A binder for this site on a RusA-like resolvase faces a problem of mixed chemistry: aromatic and aliphatic side chains lie among arginines and carboxylates, along a helix and its neighbouring loops. Covering the nonpolar surface means also accommodating charges that water already solvates well.

Target sequence: MRARNPVTTIRIDLPWQSPPLTANDRLHHYAKARETAAIRRDVYWLAVRHRLPKDVSHVTVQLHWVPATRRRRDPINLHPTQKALVDALTAGTAKHPGYGLVADDTPDYVTDHLPVIHPPSSDTTARMWVELTITEAA

Starting binder, a three-helix miniprotein of 64 residues: SYREFYRELAREFGGDPDFRAYLRQGLADAEEFLRDDAADAPPELVRSFRDEEAALREVLRELQ

Structure prediction before any mutation:
């Protein structure tokens, strides 16, 4: 019986106090495209800084948010932000390469967990982070 | 905060021309949003872009 591949969970703090893209966002088409590109660039440099591995076999991705205020919110509305984050971690294309943590965003390589929205803290600084659970190739 | 985010990256990557290009593109995108789209955007999104713009200007000036 072979030993299991190493699994590592890492938290990467994000600079955003609220999700840059939401499913309820009423922005124009152009603003969504710009925000998506900005998210992917931010995430790429965070991946470089955290020295994430390349070409791993699988990653589980979960976005976390502590909002500044209590409101009724649906975690699924954070999915557009999480998708852009995932896209930045793939190999990308020759014209727009990604970091290359995984080869592609198909289920063989990526599992998206539903984002988590936490209660606001009493001192109310909003924050976001992503948890990555990385399974490396043997 | 955006200021802490960019400064921490700049400590490690500030000499990299690709990183400086990333900062300049971020500034250009924020300026374009604030000029073209801010009137129709939610206030918290506009505030976020203003914070990003201010942070990028400050960090780029520190790197020159």
């Amino acid at each position: 019986m072979r030993a299991r591949n190493p699994v590592t969970t890492i938290r990467i703090d994000l600079p955003w106090q609220s999700p840059p893209l939401t499913a309820n966002d009423r922005l124009h088409h152009y603003a969504k495209a710009r925000e998506t590109a900005a998210i992917r660039r931010d995430v790429y440099w965070l991946a470089v800084r955290h020295r994430l591995p390349k070409d791993v076999s699988h990653v589980t991705v979960q976005l976390h948010w502590v909002p500044a205020t209590r409101r009724r919110r649906d975690p699924i509305n954070l999915h557009p932000t999480q998708k852009a984050l995932v896209d930045a971690l793939t190999a990308g294309t020759a014209k727009h390469p990604g970091y290359g943590l995984v080869a592609d965003d198909t289920p063989d390589y990526v599992t998206d967990h539903l984002p988590v929205i936490h209660p606001p803290s009493s001192d109310t600084t909003a924050r976001m982070w992503v948890e990555l659970t990385i399974t490396e190739a043997a | 905060s955006y200021r802490e985010f960019y400064r921490e990256l700049a400590r490690e990557f500030g000499g990299d021309p690709d990183f400086r290009a990333y900062l300049r593109q971020g500034l250009a995108d924020a300026e374009e949003f604030l000029r073209d789209d801010a009137a129709d955007a939610p206030p918290e999104l506009v505030r976020s872009f203003r914070d990003e713009e201010a942070a990028l200007r400050e960090v780029l000036r520190e790197l020159q």

All structures and effects described here are model predictions, untested by experiment. At the outset, the binder's first helix lies against target Pro15, Trp16 and the stretch around Arg49. The second follows the target helix from Arg34 to Trp45, and the third reaches target Leu27 and Glu35. Each mutant is made from, and compared with, the best design so far, called the incumbent.

The pair E12Q and D40Q amounts to a neutral change in predicted binding. In the binder's first helix, Glu12 forms a salt bridge with target Arg51, whereas glutamine only grazes Arg49 and Arg51. Binder loop position 40 scarcely reaches the target in either form. The bridge seems dispensable, and the starting design remains the incumbent.

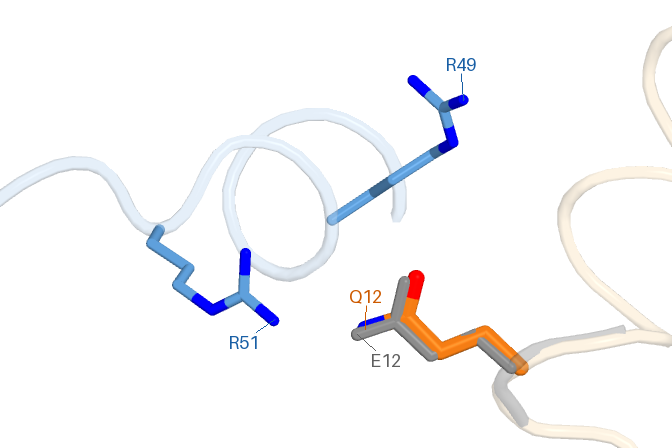
E12Q beside target Arg49 and Arg51, with the old side chain in gray, the new one in orange and target residues in blue. These views use one predicted model apiece and draw its polar contacts as dashes; the text goes by what most predictions agree on, which may be fewer bonds.

The mutant carrying L9F and D16E registers a large computed regression from the incumbent. Binder Leu9, in the first helix, rests against target Trp45 and Arg49, while the binder's loop residue Asp16 only brushes Trp45. The mutant cannot be placed reliably on the target. Crowding by the larger ring is plausible, but neither replacement can be singled out.

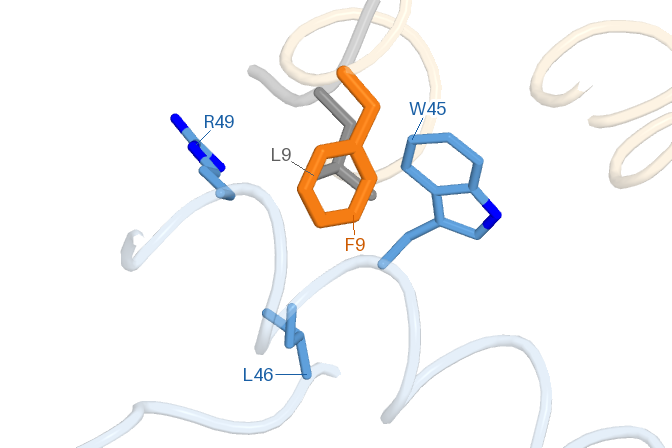
L9F with target Trp45, Leu46 and Arg49.

Taken together, G26N and D37H appear to favor binding strongly in the model. Both lie in the binder's second helix. Gly26 has no side chain to offer, whereas asparagine hydrogen-bonds to target Arg41 and Asp42. An amide suits such a pair, since its oxygen can accept from a guanidinium and its nitrogen donate to a carboxylate. Binder Asp37 meanwhile surrenders a salt bridge to target Arg34, which histidine only skims. The new hydrogen bonds are an attractive explanation, though the two effects are not separated. Both replacements pass into the new incumbent.

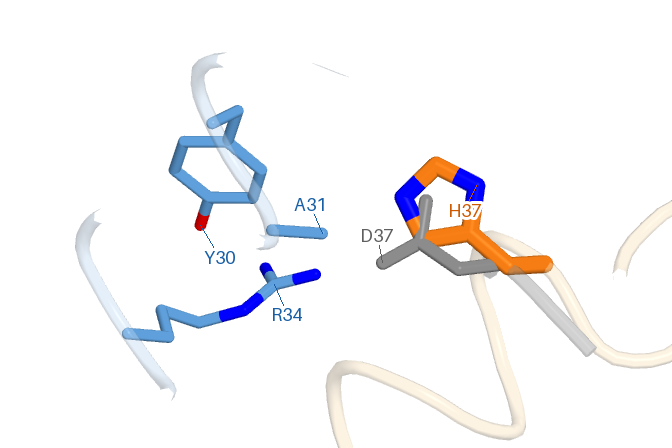
D37H with target Tyr30, Ala31 and Arg34.

Compared with this incumbent, D18F produces looser predicted binding. Binder Asp18, early in the second helix, lies against target Trp45, and phenylalanine hardly reaches the indole. An aromatic ring placed near a tryptophan does not necessarily stack on it. Aspartate is retained.

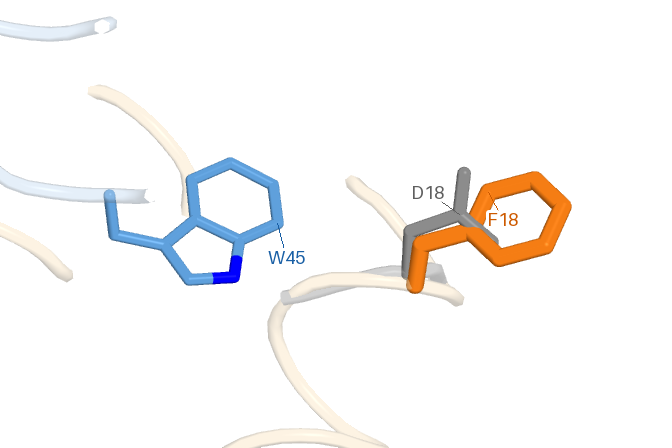
D18F beside target Trp45.

For N26V, the prediction is a severe setback. Valine removes the binder amide that bonds to target Arg41 and Asp42, and no trustworthy complex emerges. The loss of those bonds is a likely cause, perhaps compounded by the poor fit of a β-branched residue in a helix.

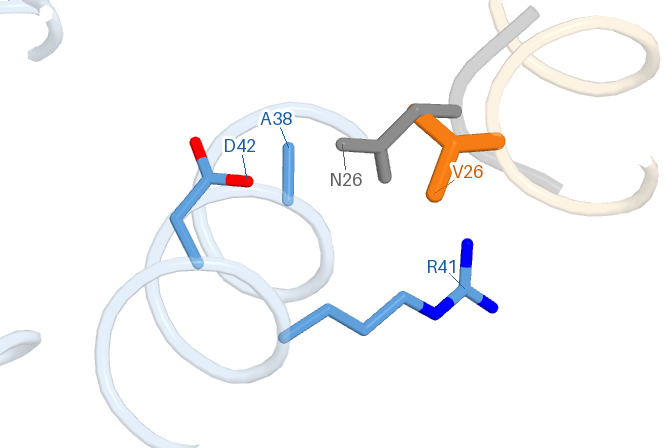
N26V with target Ala38, Arg41 and Asp42.

With F5S and E32V, modelled binding falls far below that of the incumbent. Binder Phe5, in the first helix, covers target Pro15 and Leu46, while binder Glu32, in the second, lies along target Arg34 and pairs with its charge. Serine offers little nonpolar surface and valine no charge, but the mutant's bound arrangement is too uncertain to show which loss matters.

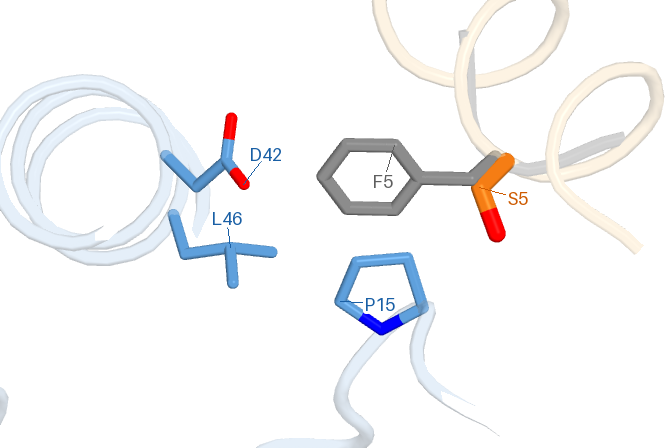
F5S, laid onto the earlier design's pose, with target Pro15, Asp42 and Leu46.

Taken on its own, E32A appears neutral for predicted binding. Alanine gives up the salt bridge and nearly all contact with target Arg34, perhaps at little cost because water solvates the separated charges well. Suspicion for the preceding result thus shifts toward F5S, although valine need not behave like alanine. The incumbent keeps Glu32.

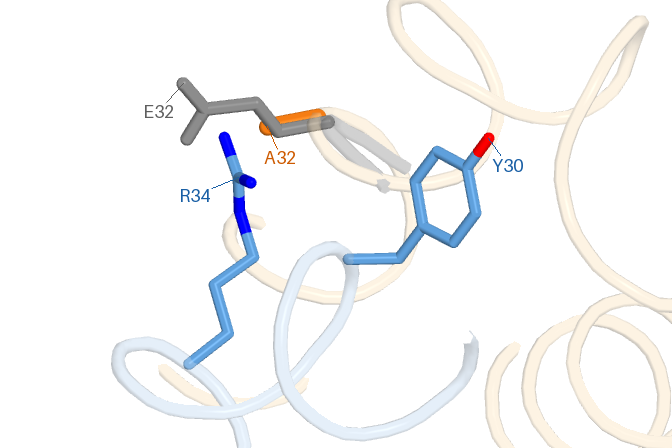
E32A beside target Tyr30 and Arg34.

L45K, set against the incumbent, produces tighter computed binding. In the incumbent's third helix, Leu45 makes only glancing contact with target Leu27. Lysine lies against that leucine, forms salt bridges with target Asp25 and Glu35, and hydrogen-bonds to the backbone of target Pro20. Its construction seems to match the site, with a hydrocarbon stem for the nonpolar neighbour and a cationic tip for the acids. This mutant becomes the incumbent.

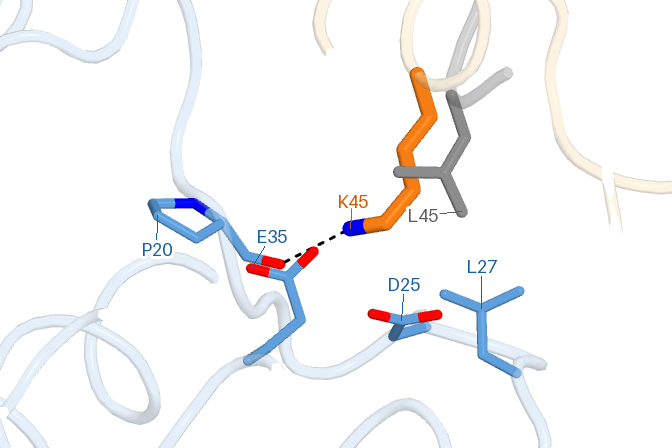
L45K with target Pro20, Asp25, Leu27 and Glu35.

The modelled result of F19V is a setback. Binder Phe19, in the second helix, touches target Trp45, and so does valine, but the surrounding contacts shift. Binder Leu9, Phe13 and Glu32 lose their packing against target Arg49, Trp45 and Arg34, respectively, while binder Tyr2 gains hydrogen bonds to target Trp16 and Asp42. The larger ring may help seat the helices, and it stays.

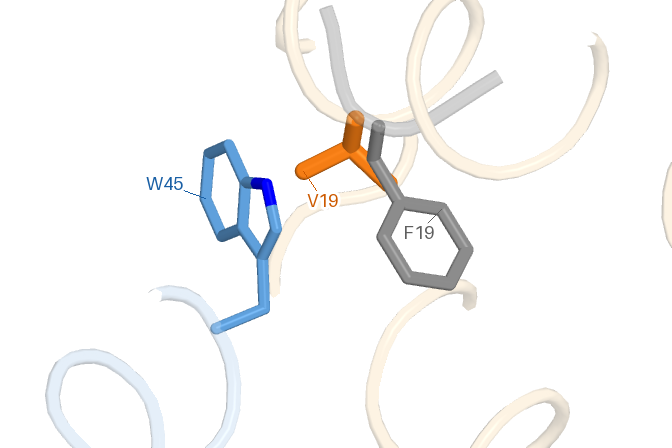
F19V beside target Trp45.

Combining F5L with D29M brings a predicted regression from the incumbent. Leucine at binder position 5 still meets target Pro15 and Leu46. In the binder's second helix, methionine exchanges the salt bridge between Asp29 and target Arg41 for packing against target Arg34 and Ala38. Binder Asp18 and Lys45 also slip from target Trp45 and Leu27, respectively. The cost could lie in the lost charge pair, the smaller residue at position 5, or both.

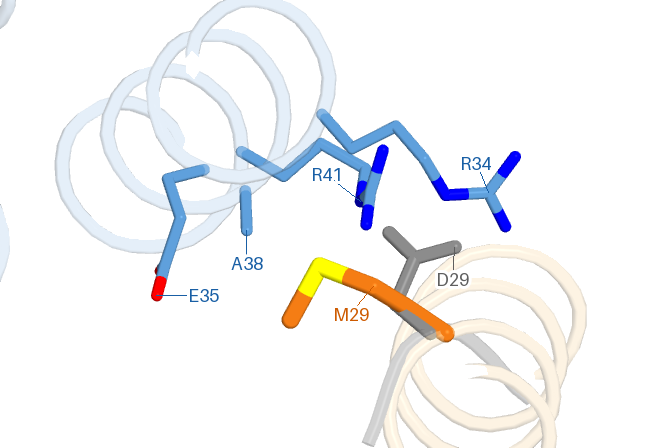
D29M with target Arg34, Glu35, Ala38 and Arg41.

As a pair, F5L and K45W appear to disfavor binding strongly in the model. Leucine again preserves the contacts of binder Phe5. Tryptophan leans on target Asp25 and Leu27 but loses the lysine's salt bridges and backbone hydrogen bond, and binder Phe49 parts from target Glu35. Covering a carboxylate without compensating its charge is probably costly, although F5L may share responsibility.

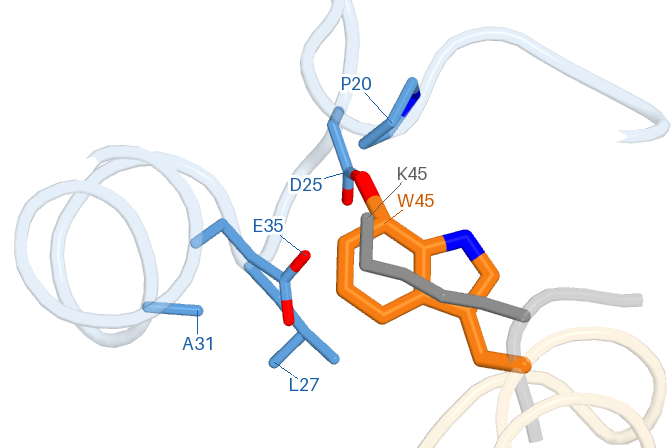
K45W with target Pro20, Asp25, Leu27, Ala31 and Glu35.

Relative to the incumbent, E8D yields equivalent predicted binding. The shorter acid in the binder's first helix maintains the salt bridge to target Arg49, and binder Asp29 picks up contact with target Arg34. A flexible arginine can presumably accommodate either length. Glu8 remains in the binder.

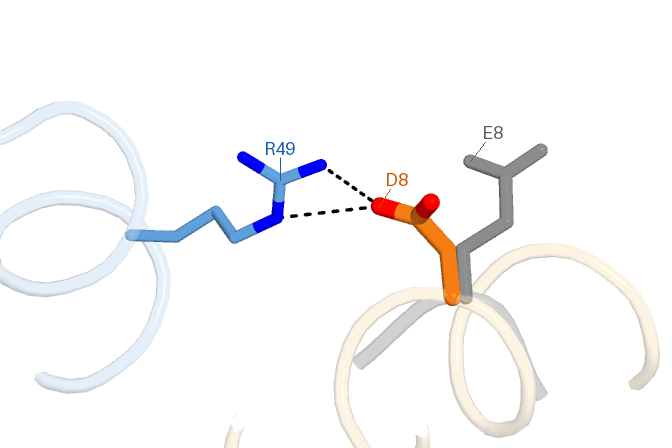
E8D beside target Arg49.

Y22F with N26G adds up to a large computed setback. Phenylalanine at binder position 22, in the second helix, still lies against target Arg41 and Trp45, but lacks the hydroxyl that bonds to Asp42. Glycine removes the asparagine's bonds to target Arg41 and Asp42. That aspartate finds a new donor in binder Tyr6, yet also has the like charge of binder Glu52 nearby. Stripping away its original partners probably hurts, in proportions this mutant cannot resolve.

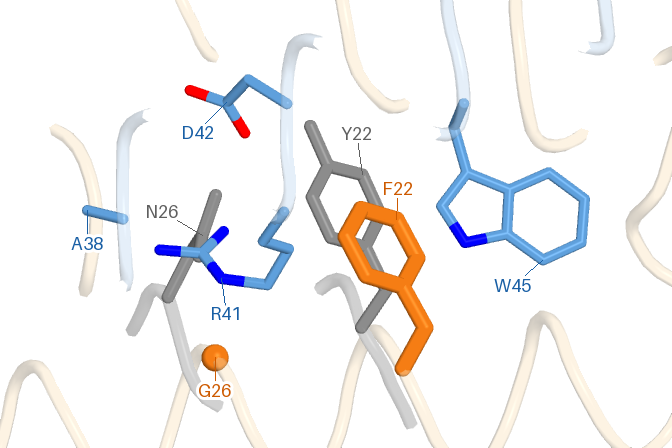
Y22F and N26G with target Ala38, Arg41, Asp42 and Trp45.

Y22E marks a steep regression from the incumbent in predicted affinity. Glutamate stays in contact with target Arg41 and Trp45 and even hydrogen-bonds to the indole, but the bond to target Asp42 disappears. Binder Tyr6 again engages that aspartate, and binder Asp18 loses its packing on the tryptophan. A carboxylate seems a poor substitute for a ring bearing a donor, especially near another acid.

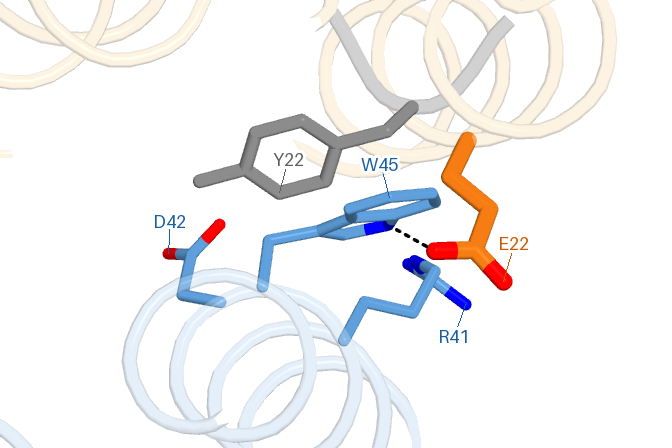
Y22E with target Arg41, Asp42 and Trp45.

Taken jointly, F19V and F33L are predicted to disfavor binding heavily. Valine still touches target Trp45. Binder Phe33, in the second helix, covers target Leu27, whereas leucine meets Arg34 instead. Binder Lys45 also loses its hold on Leu27, and binder Leu9 and Glu32 their packing on target Arg49 and Arg34. Because F19V alone costs less, F33L probably adds damage in this background, perhaps by uncovering the target leucine.

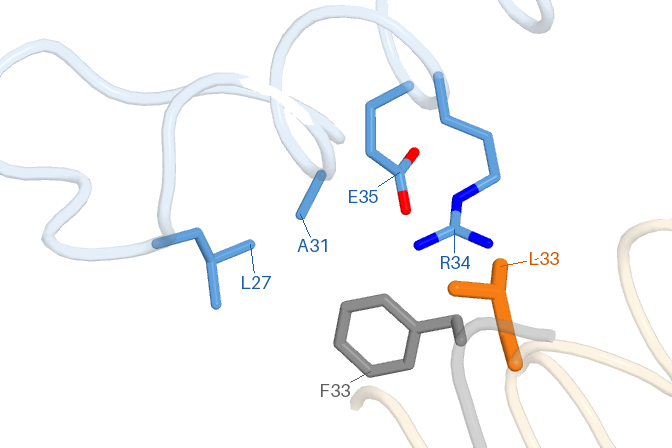
F33L with target Leu27, Ala31, Arg34 and Glu35.

Y22P in the binder gives far looser modelled binding than the incumbent. The tyrosine's contacts with target Arg41, Asp42 and Trp45 have no clear counterpart, since the mutant adopts no dependable bound position. Proline removes both ring and hydroxyl and, lacking a backbone NH, may also distort the second helix.

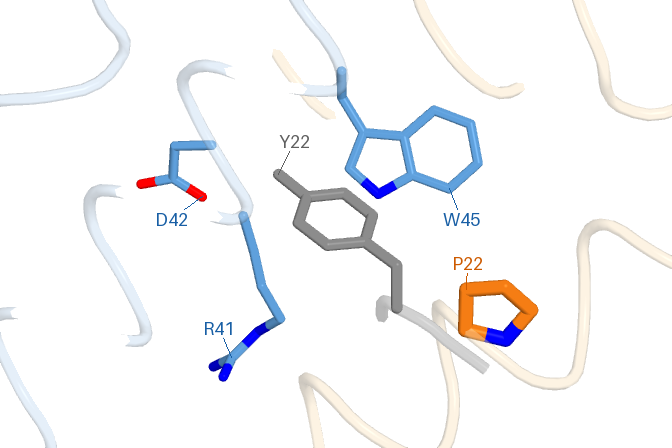
Y22P with target Arg41, Asp42 and Trp45.

For K45R, the computed change is neutral. Arginine keeps the salt bridge to target Asp25 but not the lysine's contacts with Pro20, Leu27 and Glu35. Binder Tyr2 and Phe49 also lose packing on target Trp16 and Glu35. The contacts do not explain why so much can go without penalty, although a positive charge near the target aspartate may be the main requirement. Lysine is kept.

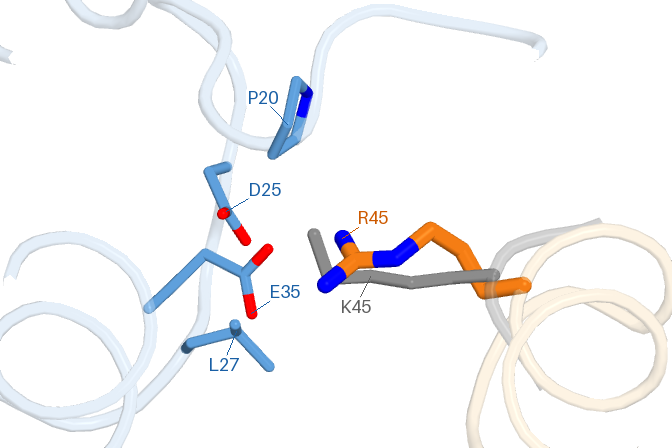
K45R with target Pro20, Asp25, Leu27 and Glu35.

The best design overall carries G26N, D37H and L45K, and is predicted to bind far better than the starting binder. Its interface is modelled with confidence, and in this complex binder His37 hydrogen-bonds to target Arg34.

Final sequence: SYREFYRELAREFGGDPDFRAYLRQNLADAEEFLRDHAADAPPEKVRSFRDEEAALREVLRELQ

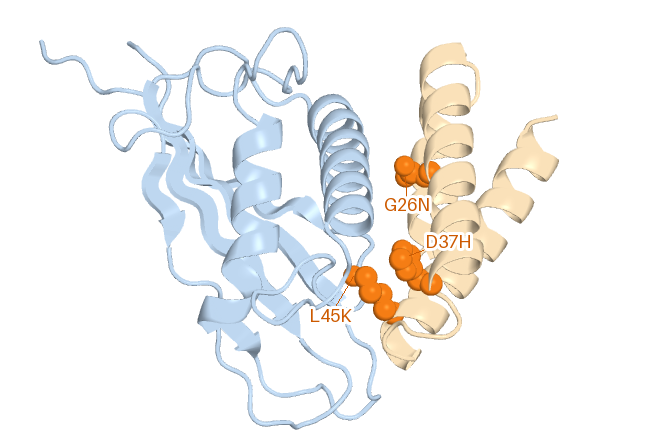
The whole final complex, with the target in pale blue, the binder in pale orange and the side chains that differ from the start as orange spheres.

The predictions favor a binder that gives this target's charges specific partners while covering the nonpolar surface beside them. At the centre, target Arg41 and Asp42 are best served by a hydroxyl-bearing ring at binder position 22 and an amide at 26, probably supported by an acid at 29. The acidic patch around target Asp25 calls for a long cation, lysine or arginine, at binder position 45. Phenylalanine is preferred at binder position 19, against target Trp45, and less certainly at 33, against target Leu27, and at 5, against target Pro15 and Leu46.

The outlying acids of the binder are more forgiving in the model: position 8 accepts a shorter one, and 12 and 32 can lose their charge. The changes to avoid are those that remove the hydrogen-bonding groups at 22 and 26, put proline in the second helix or shrink the supporting rings. Adding hydrophobic bulk is no substitute, since the mutants with phenylalanine at binder position 9 or 18, methionine at 29 or tryptophan at 45 are all predicted to bind less well, though only the replacement at 18 is examined alone.